Student: The target is a bacterial protein N-acetyltransferase of the RimJ/RimL family.

Target sequence: MKVNLCSACDVPKLAEMNKYLIEDEKSDNPMQLVELEHRMSEFLDTDYNAYFFVEENEVVGYALVRNLPEGFYLRQFFIDRDFRRKHYGTQAFNELLKVLNTNNIGIDVLPWNERGLSFWKSLGFKEAAISMKLK

Starting binder: QDLDLPPFDEDGPYKFLIRNPDGIEVEATKLSDRELAKLARNQVNNLRRAFGVSLTDRYSYKFERKSDDLFVLTLYDADGNELGETTFRRLKD

This is the structural model for those sequences.
Amino acid sequence: MKVNLCSACDVPKLAEMNKYLIEDEKSDNPMQLVELEHRMSEFLDTDYNAYFFVEENEVVGYALVRNLPEGFYLRQFFIDRDFRRKHYGTQAFNELLKVLNTNNIGIDVLPWNERGLSFWKSLGFKEAAISMKLK
Amino acid sequence: QDLDLPPFDEDGPYKFLIRNPDGIEVEATKLSDRELAKLARNQVNNLRRAFGVSLTDRYSYKFERKSDDLFVLTLYDADGNELGETTFRRLKD
Repeated sequence: MKVNLCSACDVPKLAEMNKYLIEDEKSDNPMQLVELEHRMSEFLDTDYNAYFFVEENEVVGYALVRNLPEGFYLRQFFIDRDFRRKHYGTQAFNELLKVLNTNNIGIDVLPWNERGLSFWKSLGFKEAAISMKLK
Repeated sequence: QDLDLPPFDEDGPYKFLIRNPDGIEVEATKLSDRELAKLARNQVNNLRRAFGVSLTDRYSYKFERKSDDLFVLTLYDADGNELGETTFRRLKD
């Protein structure tokens, strides 16, 4: 599996995959594709970078990562449904860590996302904090 | 220290191969000058973390064009010793 750094020319594909990620997570985010493109372009103008995961010349997923002074924050991580049963999630994350050259990366997981939580714990993530809101 | 980026002599965007100090390479698709500048700034953080340099430590860096297709970002400690580098190699389409 290969990890490629994205640029502005990749924003349409990144936004398309972001729309699939929103659907998979059952988010109530109502953004349309053009709005997702604008937001993705804005991310890439900041300290965020996007990476494609490529297997046999096919893009199988992406990650959106913030480069912070003392570590990284993984904001979005997506593997296309056609490739999920091939352990590509674990493989992609491990290759991403090599590219980032880090042991300091954080992620947020919604508490009702049981499948996502199990996946990240299987990779060695441990709970660091619980975010709470009044209503 | 500010990151100085030399101007490109040819029209962009270009494809780049970015190599970290451990020899791990990442391909970047068709970067513009602005995107290269952003990535160079990101690599300062990556180099600092790789060599244990905190934000409050004294350090310096230099981004240089070594040849038509090769750019090098180098991190230095407070005494001016080279700690490590990241290379950006421009590839033809």

Tutor: All structures and binding changes here are computed predictions, not experimental observations.

Student: The first trial is L39A+R49D. Binder Leu39 rests against target Leu5, while binder Arg49 hydrogen-bonds to the target's Asn67 and the backbone of Leu68 and Pro69, and lies against Glu70 and Phe72. What happens?

Tutor: The pair is expected to reduce affinity greatly, and no reliable bound arrangement emerges. Alanine may leave target Leu5 poorly covered, and aspartate brings a short, negative side chain near target Glu70. Either could be responsible.

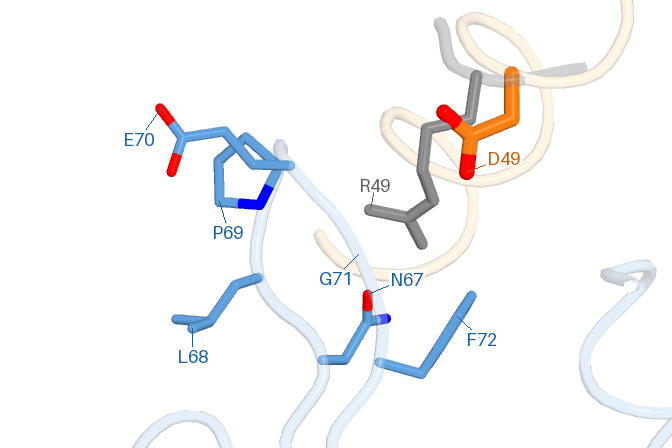
R49D beside target residues Asn67 through Phe72, with the old side chain in gray, the new one in orange and the target's residues in blue. Throughout, dashed lines are the polar contacts of just the one model drawn; the discussion ignores those that don't recur across predictions.

Student: What about L39W+R49Y, putting aromatic rings at those same two contacts?

Tutor: This too should sharply reduce predicted affinity, leaving the binder's placement uncertain. Tryptophan may be too bulky beside target Leu5, and tyrosine lacks arginine's positive charge. The starting design remains the incumbent.

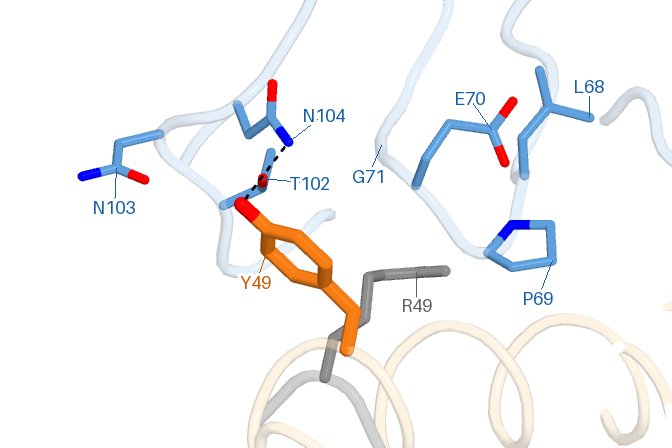
R49Y with target residues Leu68 through Gly71 and Thr102 through Asn104.

Student: Next is I24A+N42H. Binder Ile24, on the second strand, touches target Lys98. Binder Asn42, on the helix, hydrogen-bonds to target Asn49 and, through its backbone, Asn67.

Tutor: A large reduction in affinity is expected, with no dependable complex to inspect. Alanine offers less nonpolar surface, and histidine's ring may not fit where the small amide did, but their effects cannot be separated.

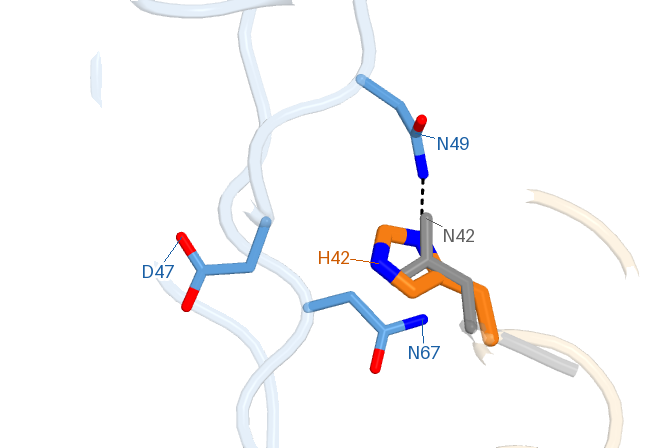
N42H with target Asp47, Asn49 and Asn67.

Student: And K38Y alone? From the helix, binder Lys38 hydrogen-bonds to the target's Asn49 and the backbone of Leu44, Thr46 and Tyr48.

Tutor: That one mutation is expected to reduce affinity severely, and the binder finds no convincing position. Lysine's flexible chain and charged tip can serve several carbonyl oxygens at once, which a rigid ring with one hydroxyl probably cannot.

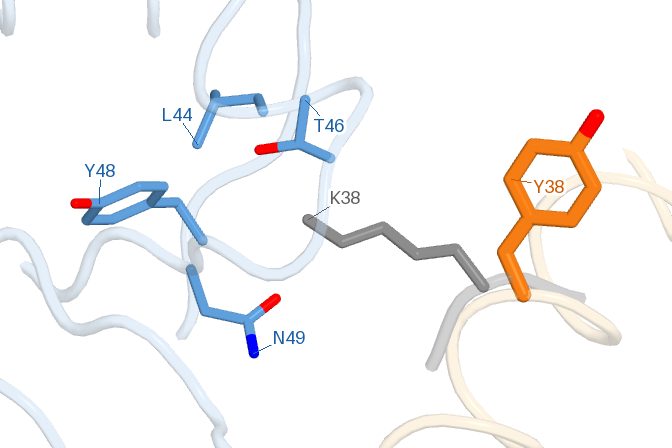
K38Y laid onto the earlier design's pose, with target Leu44, Thr46, Tyr48 and Asn49.

Student: In D11N+A28T, binder Asp11 is a loop residue with no lasting target contact, and binder Ala28, on the second strand, touches target Leu5. How does it fare?

Tutor: It is expected to enhance affinity and becomes the incumbent. Binder Asn11 has no steady partner either, Thr28 keeps the contact with target Leu5, and binder Thr29 now also rests against target Asp10. Threonine favors strands and may steady this edge, though the charge removed at position 11 could also matter.

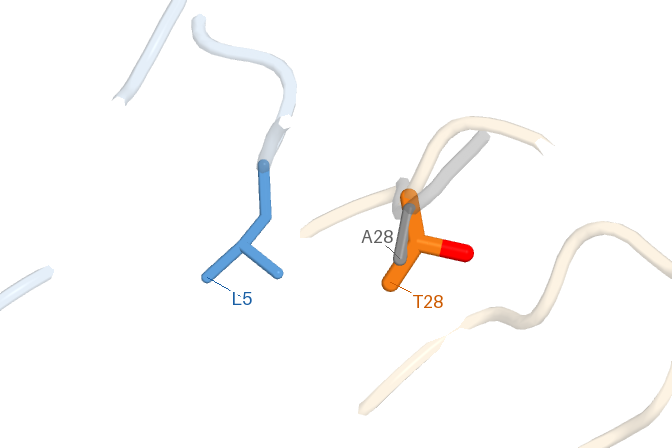
A28T with target Leu5.

Student: Then comes T29I+K38H. Binder Thr29, just past the strand, pairs backbones with target Leu5 and hydrogen-bonds to target Ser7 and Asp10. Binder Lys38 still has its original partners.

Tutor: These mutations are expected to reduce affinity greatly, and no trustworthy pose results. Isoleucine has no hydroxyl for threonine's side-chain bonds, and histidine is shorter than lysine and mostly uncharged, so both polar contacts may suffer.

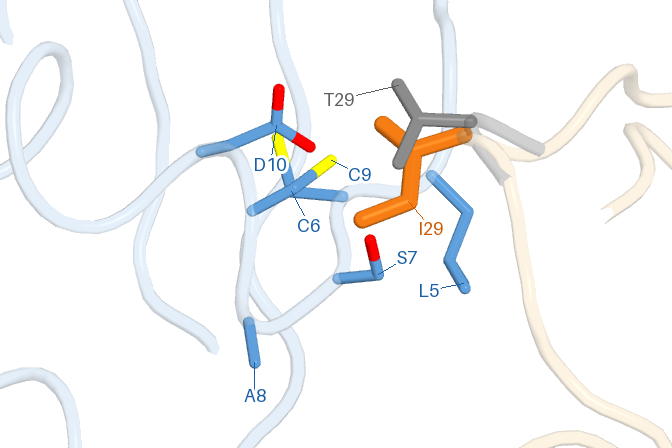
T29I laid onto the earlier design's pose, with target residues Leu5 through Asp10.

Student: What does K30P do? Binder Lys30, in that same loop, hydrogen-bonds to target Ser7 through its backbone.

Tutor: Proline is expected to enhance affinity, so it joins D11N+A28T in the incumbent. The bond to target Ser7 persists, and the contacts alone do not explain the gain. Proline might stiffen the loop in a useful shape.

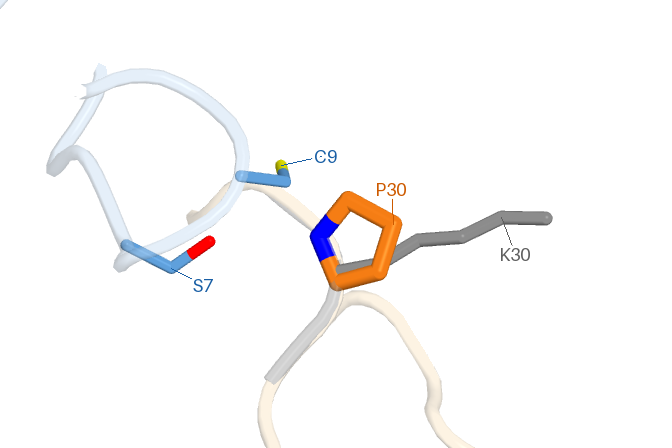
K30P with target Ser7 and Cys9.

Student: Now V26I+R49H. Binder Val26, on the second strand, touches target Val99, and binder Arg49 still engages the target stretch from Asn67 to Phe72.

Tutor: Expect much reduced affinity. Binder Ile26 keeps target Val99. Binder His49 bonds to the target's Leu68 backbone and lies along Pro69 through Phe72, but no longer bonds to Asn67. Binder Asn42 also loses a bond to target Asn67, and binder Arg48 loses its salt bridge to target Glu70. Histidine may be too short to sustain this polar network, although a cost from V26I cannot be excluded.

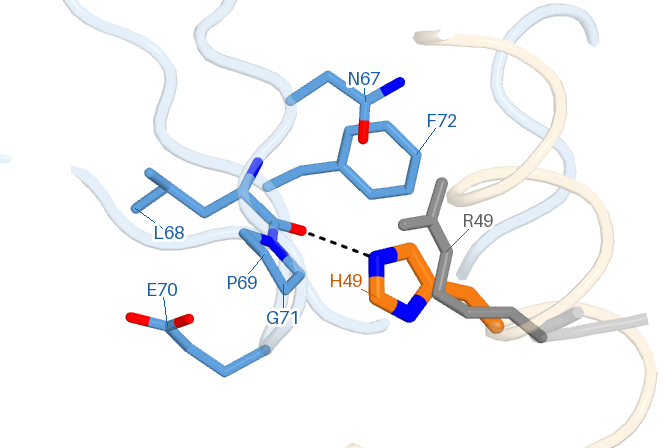
R49H with target residues Asn67 through Phe72.

Student: T29I+K38H is now made on the incumbent carrying Pro30. Binder Thr29 has the same partners as before, while binder Lys38 bonds to target Leu44, Tyr48 and Asn49. What is the prediction?

Tutor: Again the pair is expected to reduce affinity sharply, without a credible bound arrangement. The neighboring proline apparently cannot compensate for removing the hydroxyl and the lysine together.

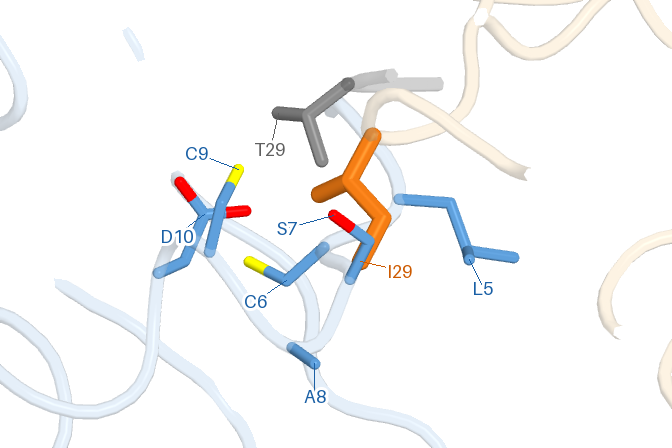
T29I superimposed on the earlier design's pose, beside target residues Leu5 through Asp10.

Student: How about F16Y+L31M? Binder Phe16, on the first strand, has no persistent target contact, and binder Leu31, in the loop before the helix, only grazes target Ser7.

Tutor: Enhanced affinity is expected, and both mutations are carried forward. Binder Tyr16 still has no steady contact, while Met31 settles against target Ser7. Binder Lys38 trades its bonds to the target backbone for a salt bridge with target Asp45. Binder Asn42 gains a bond to the backbone of target Asp47, and binder Ile24 reaches target Val99, though binder Thr28 leaves target Leu5. Flexible methionine may let the surfaces fit more closely, but the tyrosine could contribute indirectly.

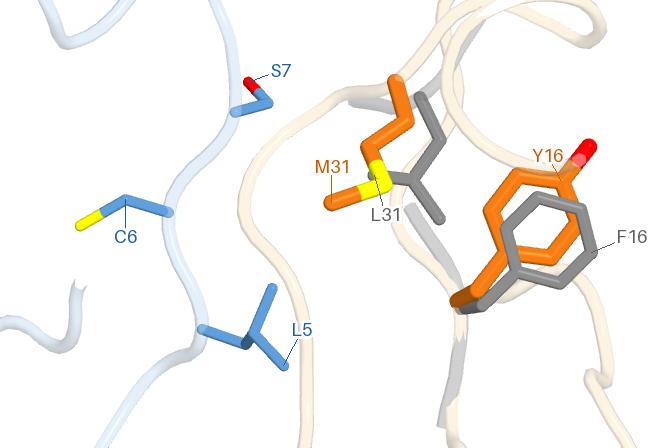
F16Y+L31M with target Leu5, Cys6 and Ser7.

Student: L39V shortens the binder helix residue that rests on target Leu5. What follows?

Tutor: Predicted affinity is essentially unchanged, so the incumbent keeps Leu39. Valine still touches target Leu5, and binder Thr28 regains its contact there, while binder Asn42 exchanges some hydrogen bonds. A somewhat smaller aliphatic side chain seems sufficient.

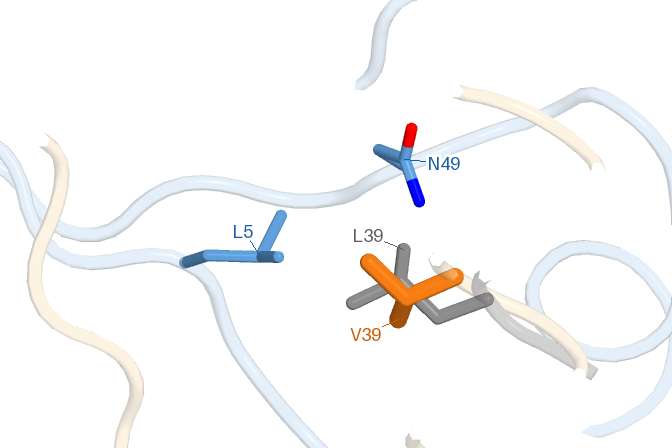
L39V with target Leu5 and Asn49.

Student: In I24E+M31V, binder Ile24 starts against target Val99 and Asn101, and binder Met31 against target Ser7.

Tutor: The combination is expected to reduce affinity. Binder Glu24 keeps target Asn101 but loses Val99, plausibly because a carboxylate suits that nonpolar side chain poorly. Binder Val31 still touches target Ser7, yet binder Thr29 and Pro30 lose their hydrogen bonds to that serine, so valine's branching may distort the loop. Neither mutation can be singled out.

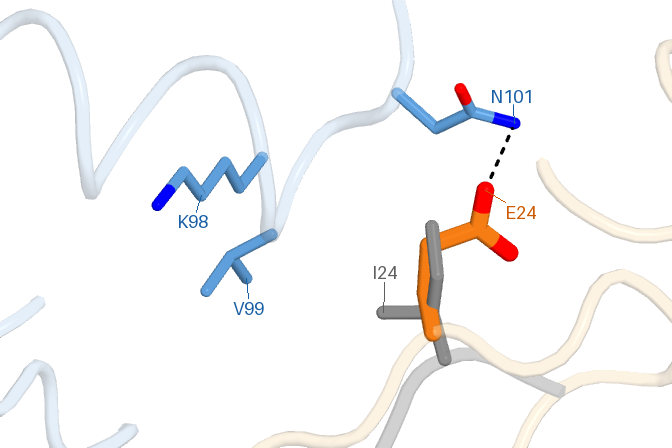
I24E with target Lys98, Val99 and Asn101.

Student: And I24M+E27V? Binder Ile24 has those same contacts, and binder Glu27, along the strand, pairs backbones with target Leu5.

Tutor: Affinity is expected to stay about level, and the incumbent stands. Binder Met24 touches target Lys98 and Asn101. Binder Val27 preserves the pairing and adds a backbone bond to target Asn4. Methionine probably supplies comparable packing, and backbone pairing need not depend on glutamate's side chain.

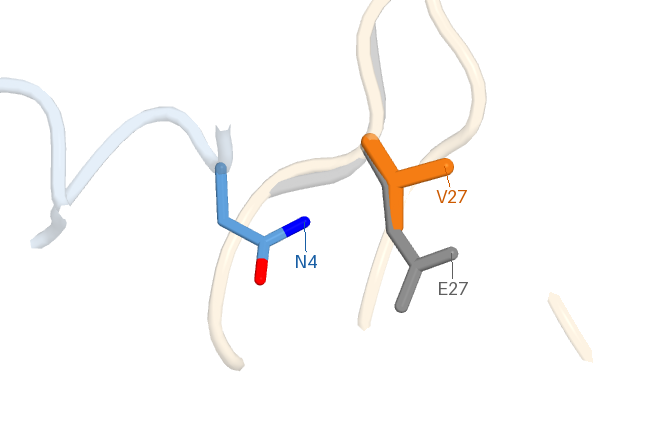
E27V with target Asn4.

Student: What of L55A? Binder Leu55, in a loop after the helix, lies against target Pro69 and Glu70, and its backbone bonds to that glutamate.

Tutor: Little change in affinity is expected, and Leu55 stays. Alanine gives up the packing but keeps the backbone bond. Binder Arg48 and Arg49 gain bonds to the backbone of target Pro69, and Arg48 forms a salt bridge with target Glu70, which may offset the loss.

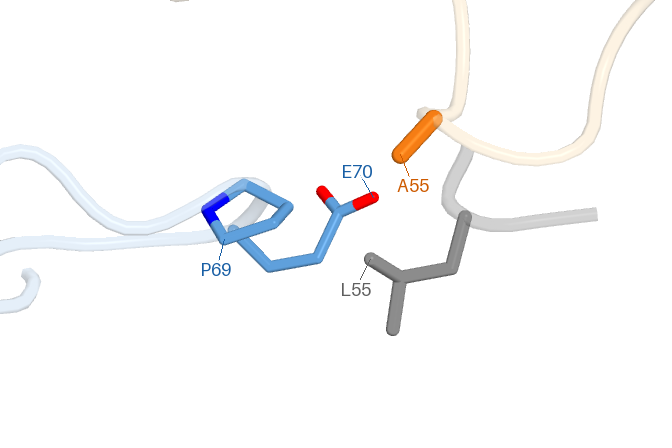
L55A with target Pro69 and Glu70.

Student: Next is L39H+R49Y. Binder Leu39 sits on target Leu5, while binder Arg49 bonds to target Asn67 and Leu68 and touches the target's Pro69, Glu70 and Phe72.

Tutor: This is expected to reduce affinity, so it is not kept. Binder His39 retains target Leu5 and adds a bond to target Asn49. Binder Tyr49 bonds to the target backbone at Leu68, Pro69 and Gly71 but not to Asn67, and binder Asn42 loses bonds to target Asp47 and Asn67. The new bonds may not repay those losses, the missing charge or a more polar neighbor for target Leu5.

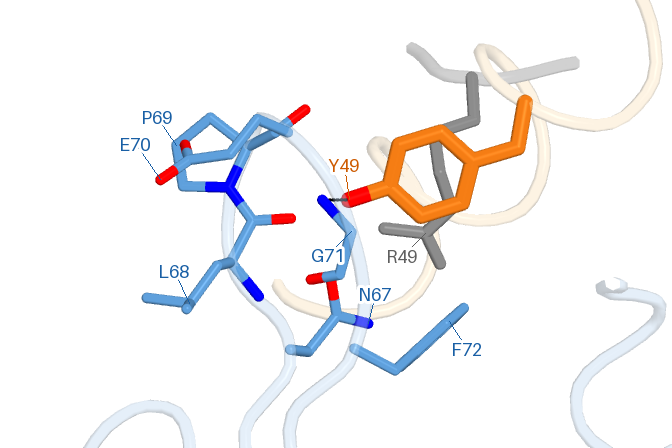
R49Y with target residues Asn67 through Phe72.

Student: P30K restores lysine where binder Pro30 makes its backbone bond to target Ser7. What happens?

Tutor: No appreciable change in affinity is expected, and the incumbent retains proline. Lysine makes the same bond. Proline's earlier advantage may therefore depend on its surroundings, which now include binder Met31.

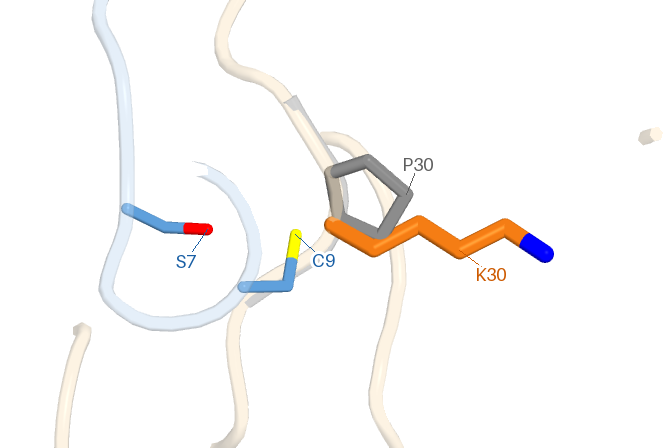
P30K with target Ser7 and Cys9.

Student: Which design is best overall?

Tutor: The one carrying D11N+F16Y+A28T+K30P+L31M. Together these mutations are expected to enhance affinity greatly over the start, and the interface is confidently modelled.

Final binder: QDLDLPPFDENGPYKYLIRNPDGIEVETTPMSDRELAKLARNQVNNLRRAFGVSLTDRYSYKFERKSDDLFVLTLYDADGNELGETTFRRLKD

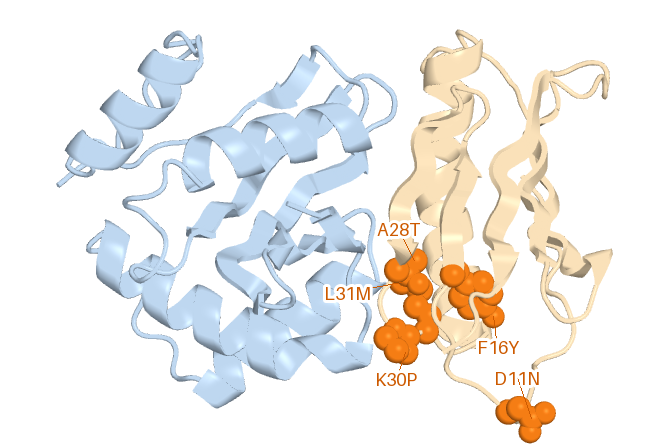
The whole final complex, with the target in pale blue, the binder in pale orange and the side chains that differ from the start as orange spheres.

Student: So what does this target want from a binder?

Tutor: The predictions favor a strand and loop whose backbone pairs with target Leu5 at binder positions 27 and 29 and bonds to target Ser7 at position 30, where proline or lysine can serve. The favored design has threonine at 29 bonding to target Ser7 and Asp10, and nonpolar side chains at 24 and 26 against target Val99. Threonine at 28 and methionine at 31 accompany gains, though neither is tested alone.

On the binder's helix, they favor lysine at 38 near target Asp45, a modest aliphatic residue at 39 against target Leu5, and asparagine at 42 with arginine at 49 bonding to target Asn67. Binder Lys38 has the most direct support, since 42 and 49 change only in pairs, while the leucine side chain at 55 appears dispensable. The predictions argue against rings at 38 and, less directly, against replacing Arg49, removing the hydroxyl at 29 or placing a tiny or acidic side chain at 24.